Interviewer: What surface does this binder cover?

Designer: A largely hydrophobic stretch of beta strands, with neighbouring loops and a bit of helix, on a bacterial DUF2283 domain-containing protein. The 82-residue minibinder pairs its first strand with the target's last. Every structure and outcome here is computed, with no binding measured.

Interviewer: The target sequence is: MGKVVVYYNKDSDTLDIWFGNHEDEVICEEAGEKIIFKKDKEGKVIGIEKLYVSKTLCISKSISVEVVVA

The starting binder is: SAHVFIFLVEDDAVIVAIDSNHNVEVFLVQGGEARKLARVNVPPREYAEDVLKALEKPYGKYGSKFLKLKKVVEEKLRKLEN

What happens with the binder swaps S1T and I6H?

Designer: S1 grazes target S60 and S62, while I6, on the pairing strand, rests against target I17 and V67. The design is predicted to bind more weakly than the start. It has no reliable placement, but polar histidine probably suits those hydrophobic neighbours poorly.

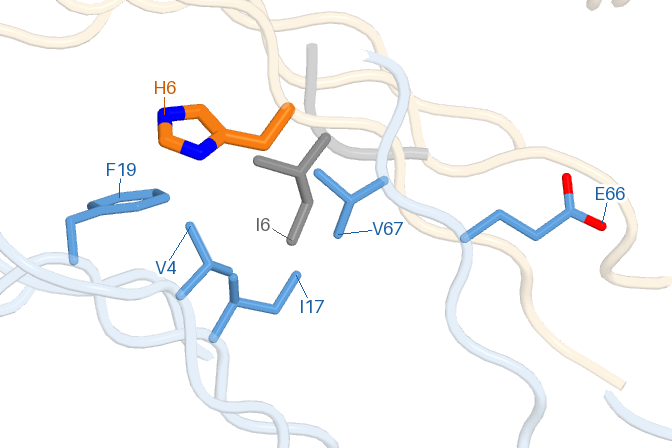
I6H near target I17 and V67, with the old side chain gray, the new one orange and target residues blue. These views use one predicted model apiece and draw its polar contacts as dashes; some don't hold up in repeat predictions, and the text doesn't count them.

Interviewer: What about V4H, I15L and G32D?

Designer: Binder V4 meets target L15 and V65, second-strand I15 meets target F19 and I48, and G32 skims the target's G43 to V45 loop. This comes out behind in the prediction. Its position is uncertain, though burying histidine could be costly.

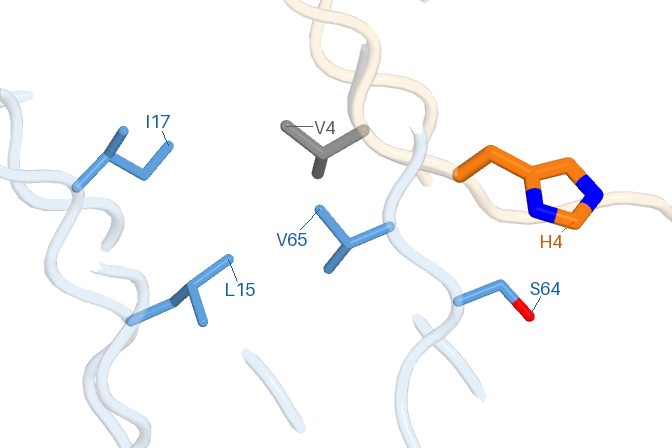
V4H beside target L15, I17 and V65.

Interviewer: And F7E with V29E?

Designer: F7 lies on target V68, and third-strand V29 brushes target I48. The pair is predicted to be deleterious. No dependable arrangement emerges; both swaps plausibly put charge against nonpolar surface.

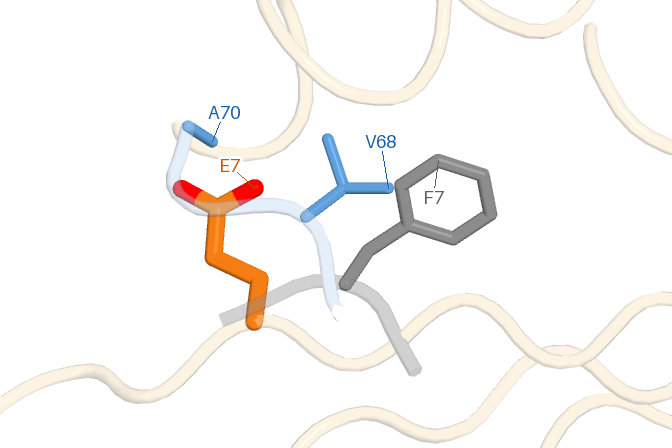
F7E overlaid on the earlier pose, near target V68 and A70.

Interviewer: How about D19F and L69M?

Designer: Second-strand D19 leans on target L57, and helical L69 just reaches target A70. Weaker binding is predicted, so the start remains the current lead. Without a trustworthy pose, the cause is unclear.

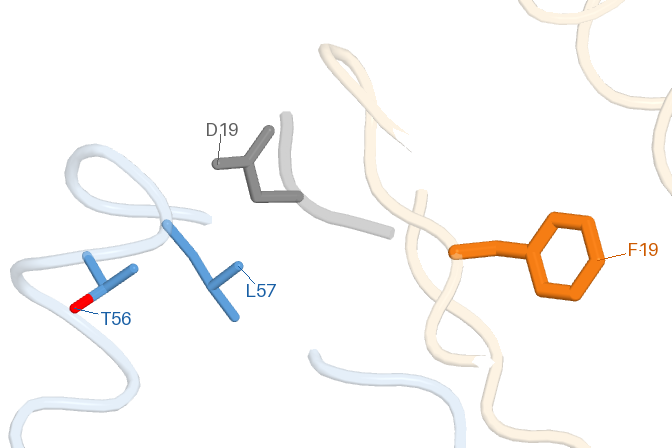
D19F overlaid on the earlier pose, beside target T56 and L57.

Interviewer: What do I15V and K36Q do?

Designer: I15 sits against target F19 and I48, while fourth-strand K36 grazes target E33. The design is predicted to bind more tightly and becomes the current lead. V15 only skims target I17, F19 and I48, and Q36 has no lasting contact, so the contacts don't explain the gain.

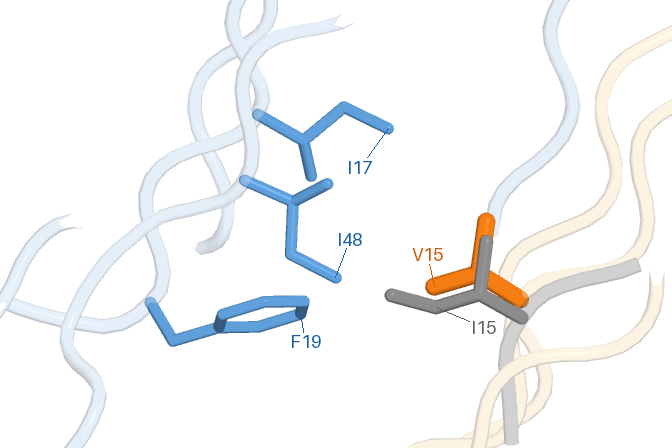
I15V among target I17, F19 and I48.

Interviewer: Next, I6Y, D11Y and I18Q?

Designer: I6 nestles among target V4, I17 and V67; D11 and I18 lightly touch target M1 and L57, respectively. This comes out far behind in the prediction. The complex is poorly defined, but tyrosine may be too bulky for position 6.

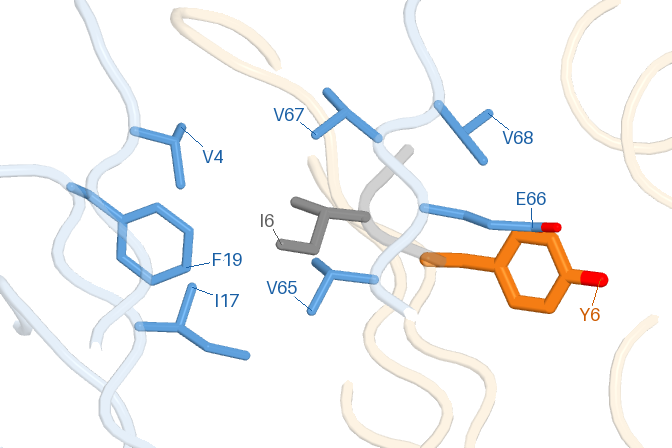
I6Y near target V4, I17, F19 and V67.

Interviewer: What about the loop swaps E10D and S20P?

Designer: E10 has no steady partner, and S20 brushes target L57 and C58. Together they are predicted to be beneficial, and both carry forward. P20 now presses against those two residues, D10 grazes target M1, and binder D11 gains a hydrogen bond to M1's backbone. Proline may stiffen its loop while adding nonpolar contact, though either swap could contribute.

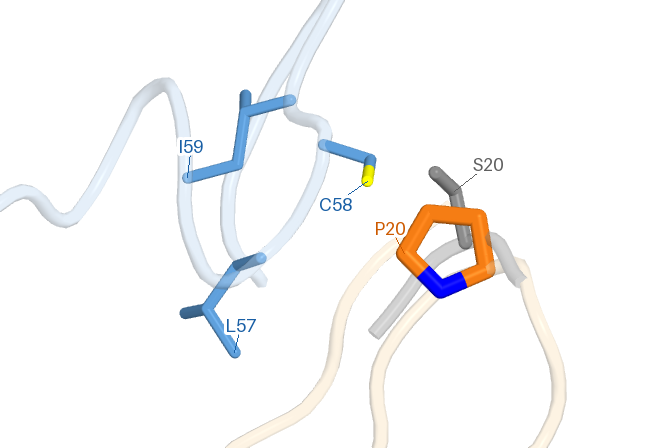
S20P beside target L57, C58 and I59.

Interviewer: And F5G with A34R?

Designer: F5 lies along target E66, and fourth-strand A34 fits against target F37 and V45. The design is predicted to bind much more weakly. No pose is convincing. Glycine could loosen the pairing strand, and arginine could crowd a hydrophobic spot.

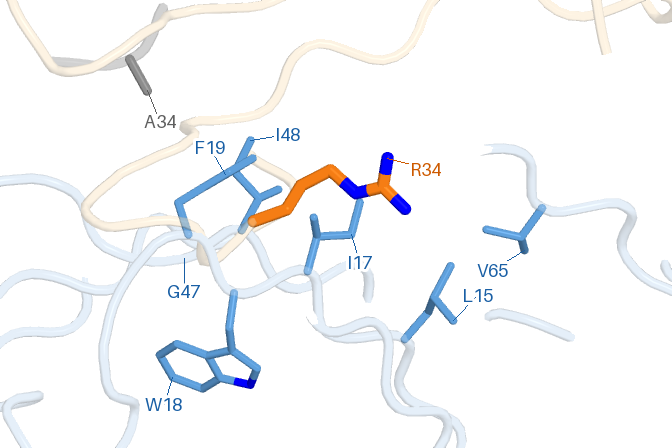
A34R overlaid on the earlier pose, with target I17, F19 and I48.

Interviewer: How do D10G and Y62D fare?

Designer: D10 just reaches target M1, while Y62, in a loop, makes no sustained contact. The pair is predicted to be neutral, so the current lead stays. G10 still grazes target M1, D62 remains unengaged, and binder K68 picks up target A70. Neither replaced side chain seems essential here.

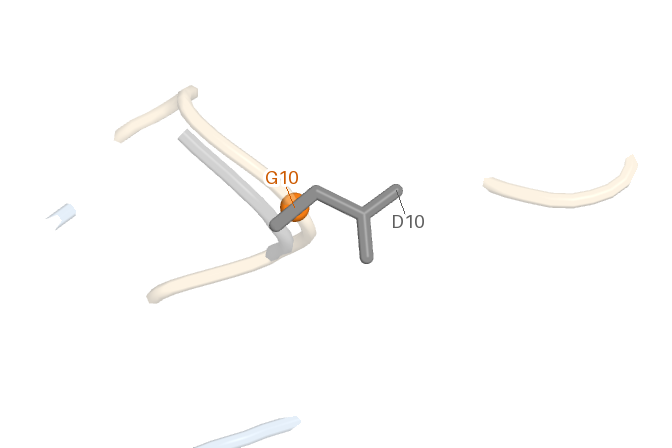
D10G, with no target residue near enough to show.

Interviewer: What about L8Y and R35F?

Designer: L8, on the pairing strand, contacts target V4 and V67; fourth-strand R35 skims target F37. The design comes out behind in the prediction. Its placement is unresolved, though tyrosine may fit leucine's space poorly.

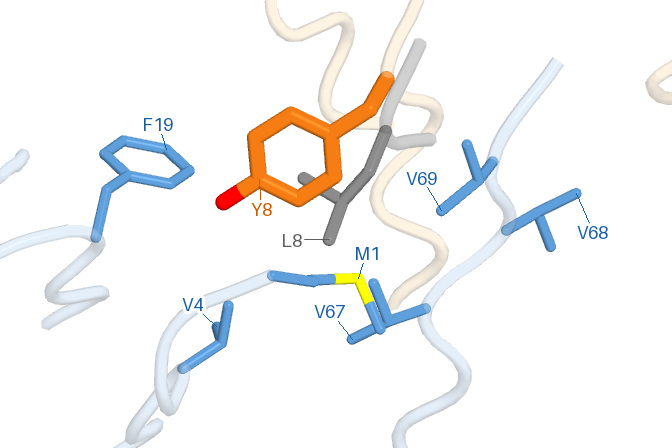
L8Y near target M1, V4, V67 and V69.

Interviewer: Suppose L8Y comes with E25W instead?

Designer: L8 has those same partners, and third-strand E25 forms a salt bridge with target K50. Binding is again predicted to be weaker. Y8 adds target M1 and V69 and a hydrogen bond to target V4's backbone, while W25 trades the bridge for contact with target E33 and I35. Packing shifts elsewhere, with binder I6 losing target I17. Those losses may outweigh the added contacts.

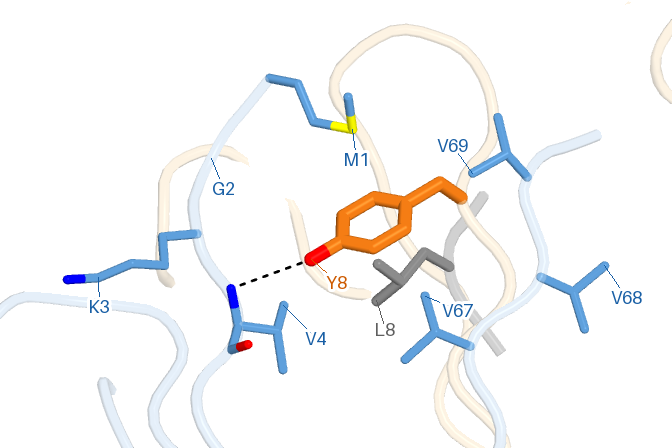
L8Y with target M1 through V4 and V67 through V69.

Interviewer: What happens with A2G, A17F and R39K?

Designer: A2 touches target L57 and pairs with target S64, second-strand A17 has no stable contact, and R39 forms a salt bridge with target E33. This design is predicted to bind far more tightly and becomes the current lead. F17 reaches target I17, I35, I48, K50 and L57. G2 adds a backbone hydrogen bond to target L57, K39 keeps the bridge, and binder V4 gains target I63 and V65. The ring probably fills a hydrophobic hollow that alanine leaves empty, although its share is not isolated.

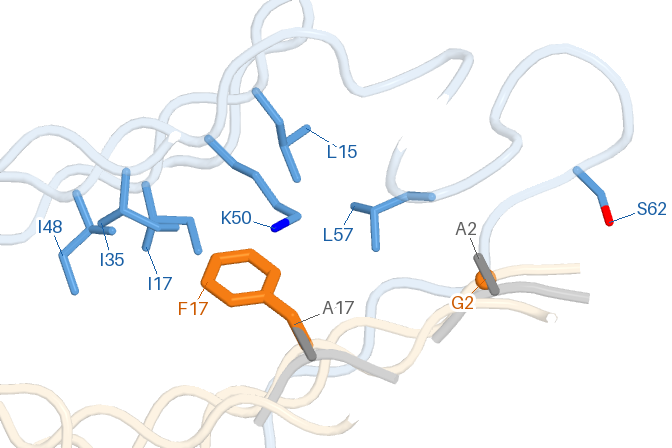
A2G and A17F with target I17, I35, I48, K50 and L57.

Interviewer: And L8I, V15L and F27L?

Designer: L8 now contacts target M1, V4, V67 and V69, V15 meets target I48, and third-strand F27 covers target I35 and F37. The combination is predicted to be deleterious. L15 adds target I17 and F19, but I8 loses target V4 and V67, L27 loses target F37, and binder F17 loses target I35. Shape seems to matter even among hydrophobic residues.

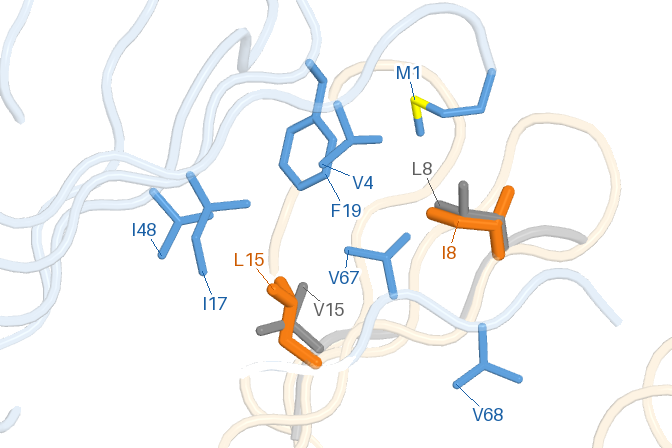
L8I and V15L near target V4, F19, I48 and V67.

Interviewer: How about I6V with F7H?

Designer: I6 sits among target V4, I17 and V67, and F7 covers target V68. The prediction puts this far behind. V6 keeps the same partners, whereas H7 scarcely reaches target V68. That suggests lost hydrophobic cover, though the shorter valine may also cost something.

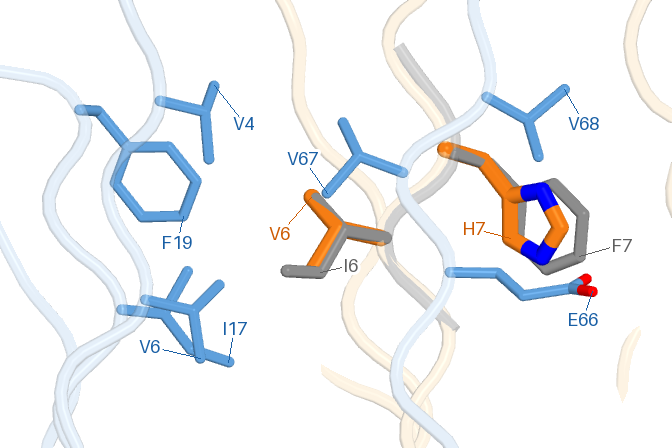
I6V and F7H beside target V4, I17, V67 and V68.

Interviewer: What do F17L and A34L do?

Designer: F17 spans target I17, I35, I48, K50 and L57, while A34 meets target F37 and V45. Much weaker binding is predicted. L17 retains only target K50, and L34 exchanges target F37 for I48. Binder G2, F27 and V29 also lose contacts. Leucine probably underfills the hollow at 17 and may displace neighbours at 34.

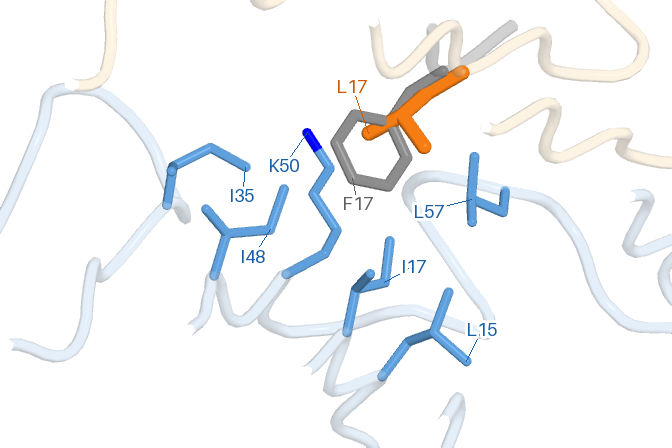
F17L among target I17, I35, I48, K50 and L57.

Interviewer: And D10I with V29T?

Designer: In the current lead, D10 makes a backbone hydrogen bond with target M1, and V29 rests on target F19 and I48. This design is predicted to bind more weakly. I10 loses that bond, while T29 keeps both partners. The altered loop or a hydroxyl against hydrophobic surface could be responsible.

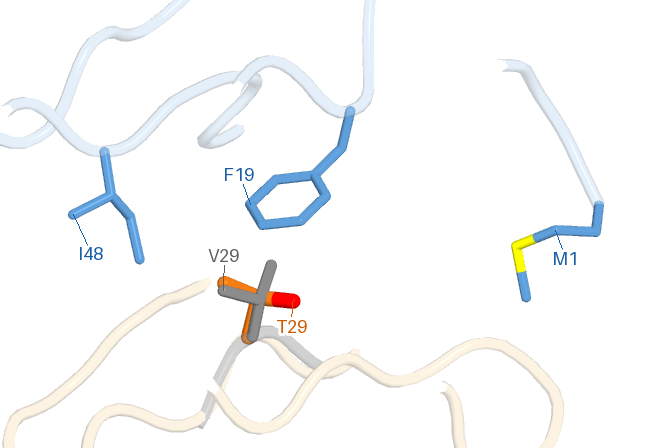
V29T with target F19 and I48.

Interviewer: What about F7D and K39R?

Designer: F7 covers target V68, and K39 pairs with target E33. The swaps are predicted to be strongly deleterious. R39 preserves the salt bridge and D7 still touches target V68, but binder I6, V72 and K76 lose target V4, A70 and V68, respectively. A carboxylate beside valine is the likelier cause, consistent with the other polar swaps at 7.

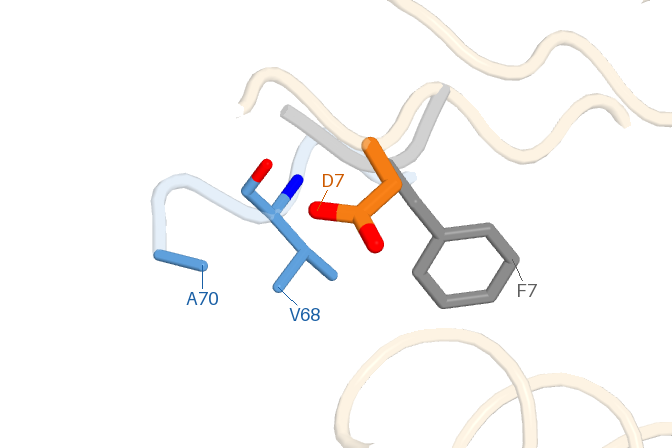
F7D beside target V68 and A70.

Interviewer: And F7H with E25K?

Designer: F7 lies on target V68, and E25 bridges to target K50. This comes out far behind in the prediction. There is no reliable pose, but histidine may weaken the packing while lysine repels target K50.

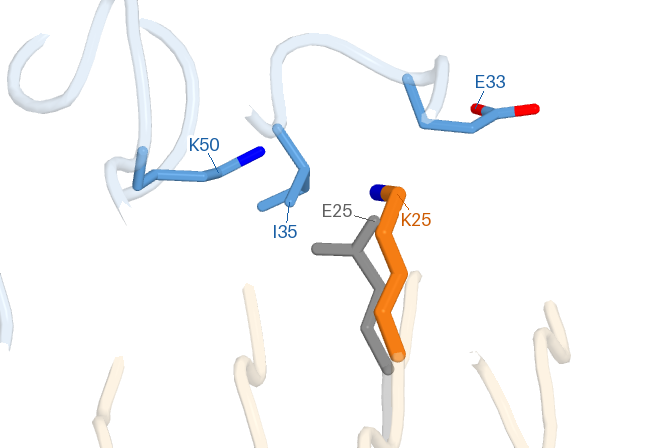
E25K near target E33, I35 and K50.

Interviewer: Which design ranks highest overall?

Designer: The one carrying A2G, E10D, I15V, A17F, S20P, K36Q and R39K, predicted to bind far more tightly than the start, with a confidently modelled interface.

Its sequence is: SGHVFIFLVDDDAVVVFIDPNHNVEVFLVQGGEARQLAKVNVPPREYAEDVLKALEKPYGKYGSKFLKLKKVVEEKLRKLEN

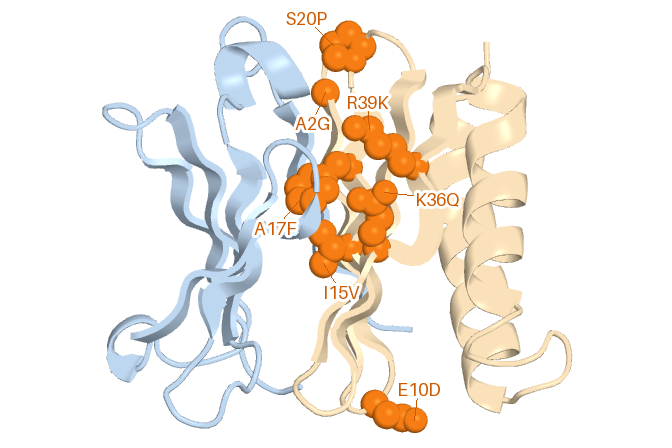
The whole complex, target pale blue and binder pale orange, with side chains that differ from the start as orange spheres.

Interviewer: So what does this target want from a binder?

Designer: The predictions favor a strand whose backbone pairs along target S64 to A70, with hydrophobic binder residues V4, I6, F7 and L8. They favor phenylalanine at binder position 17, reaching toward target I35 and I48, supported by F27 and compact V15, V29 and A34. Around the edges, they favor binder P20 against target L57 and C58, an acid at 25 facing target K50, and a base at 39 facing target E33.

They disfavor polar or charged replacements at binder positions 4, 6, 7 and 29, tyrosine at 6 or 8, and bulk at 34. Because the swaps come in groups, each preference for a single position remains an inference.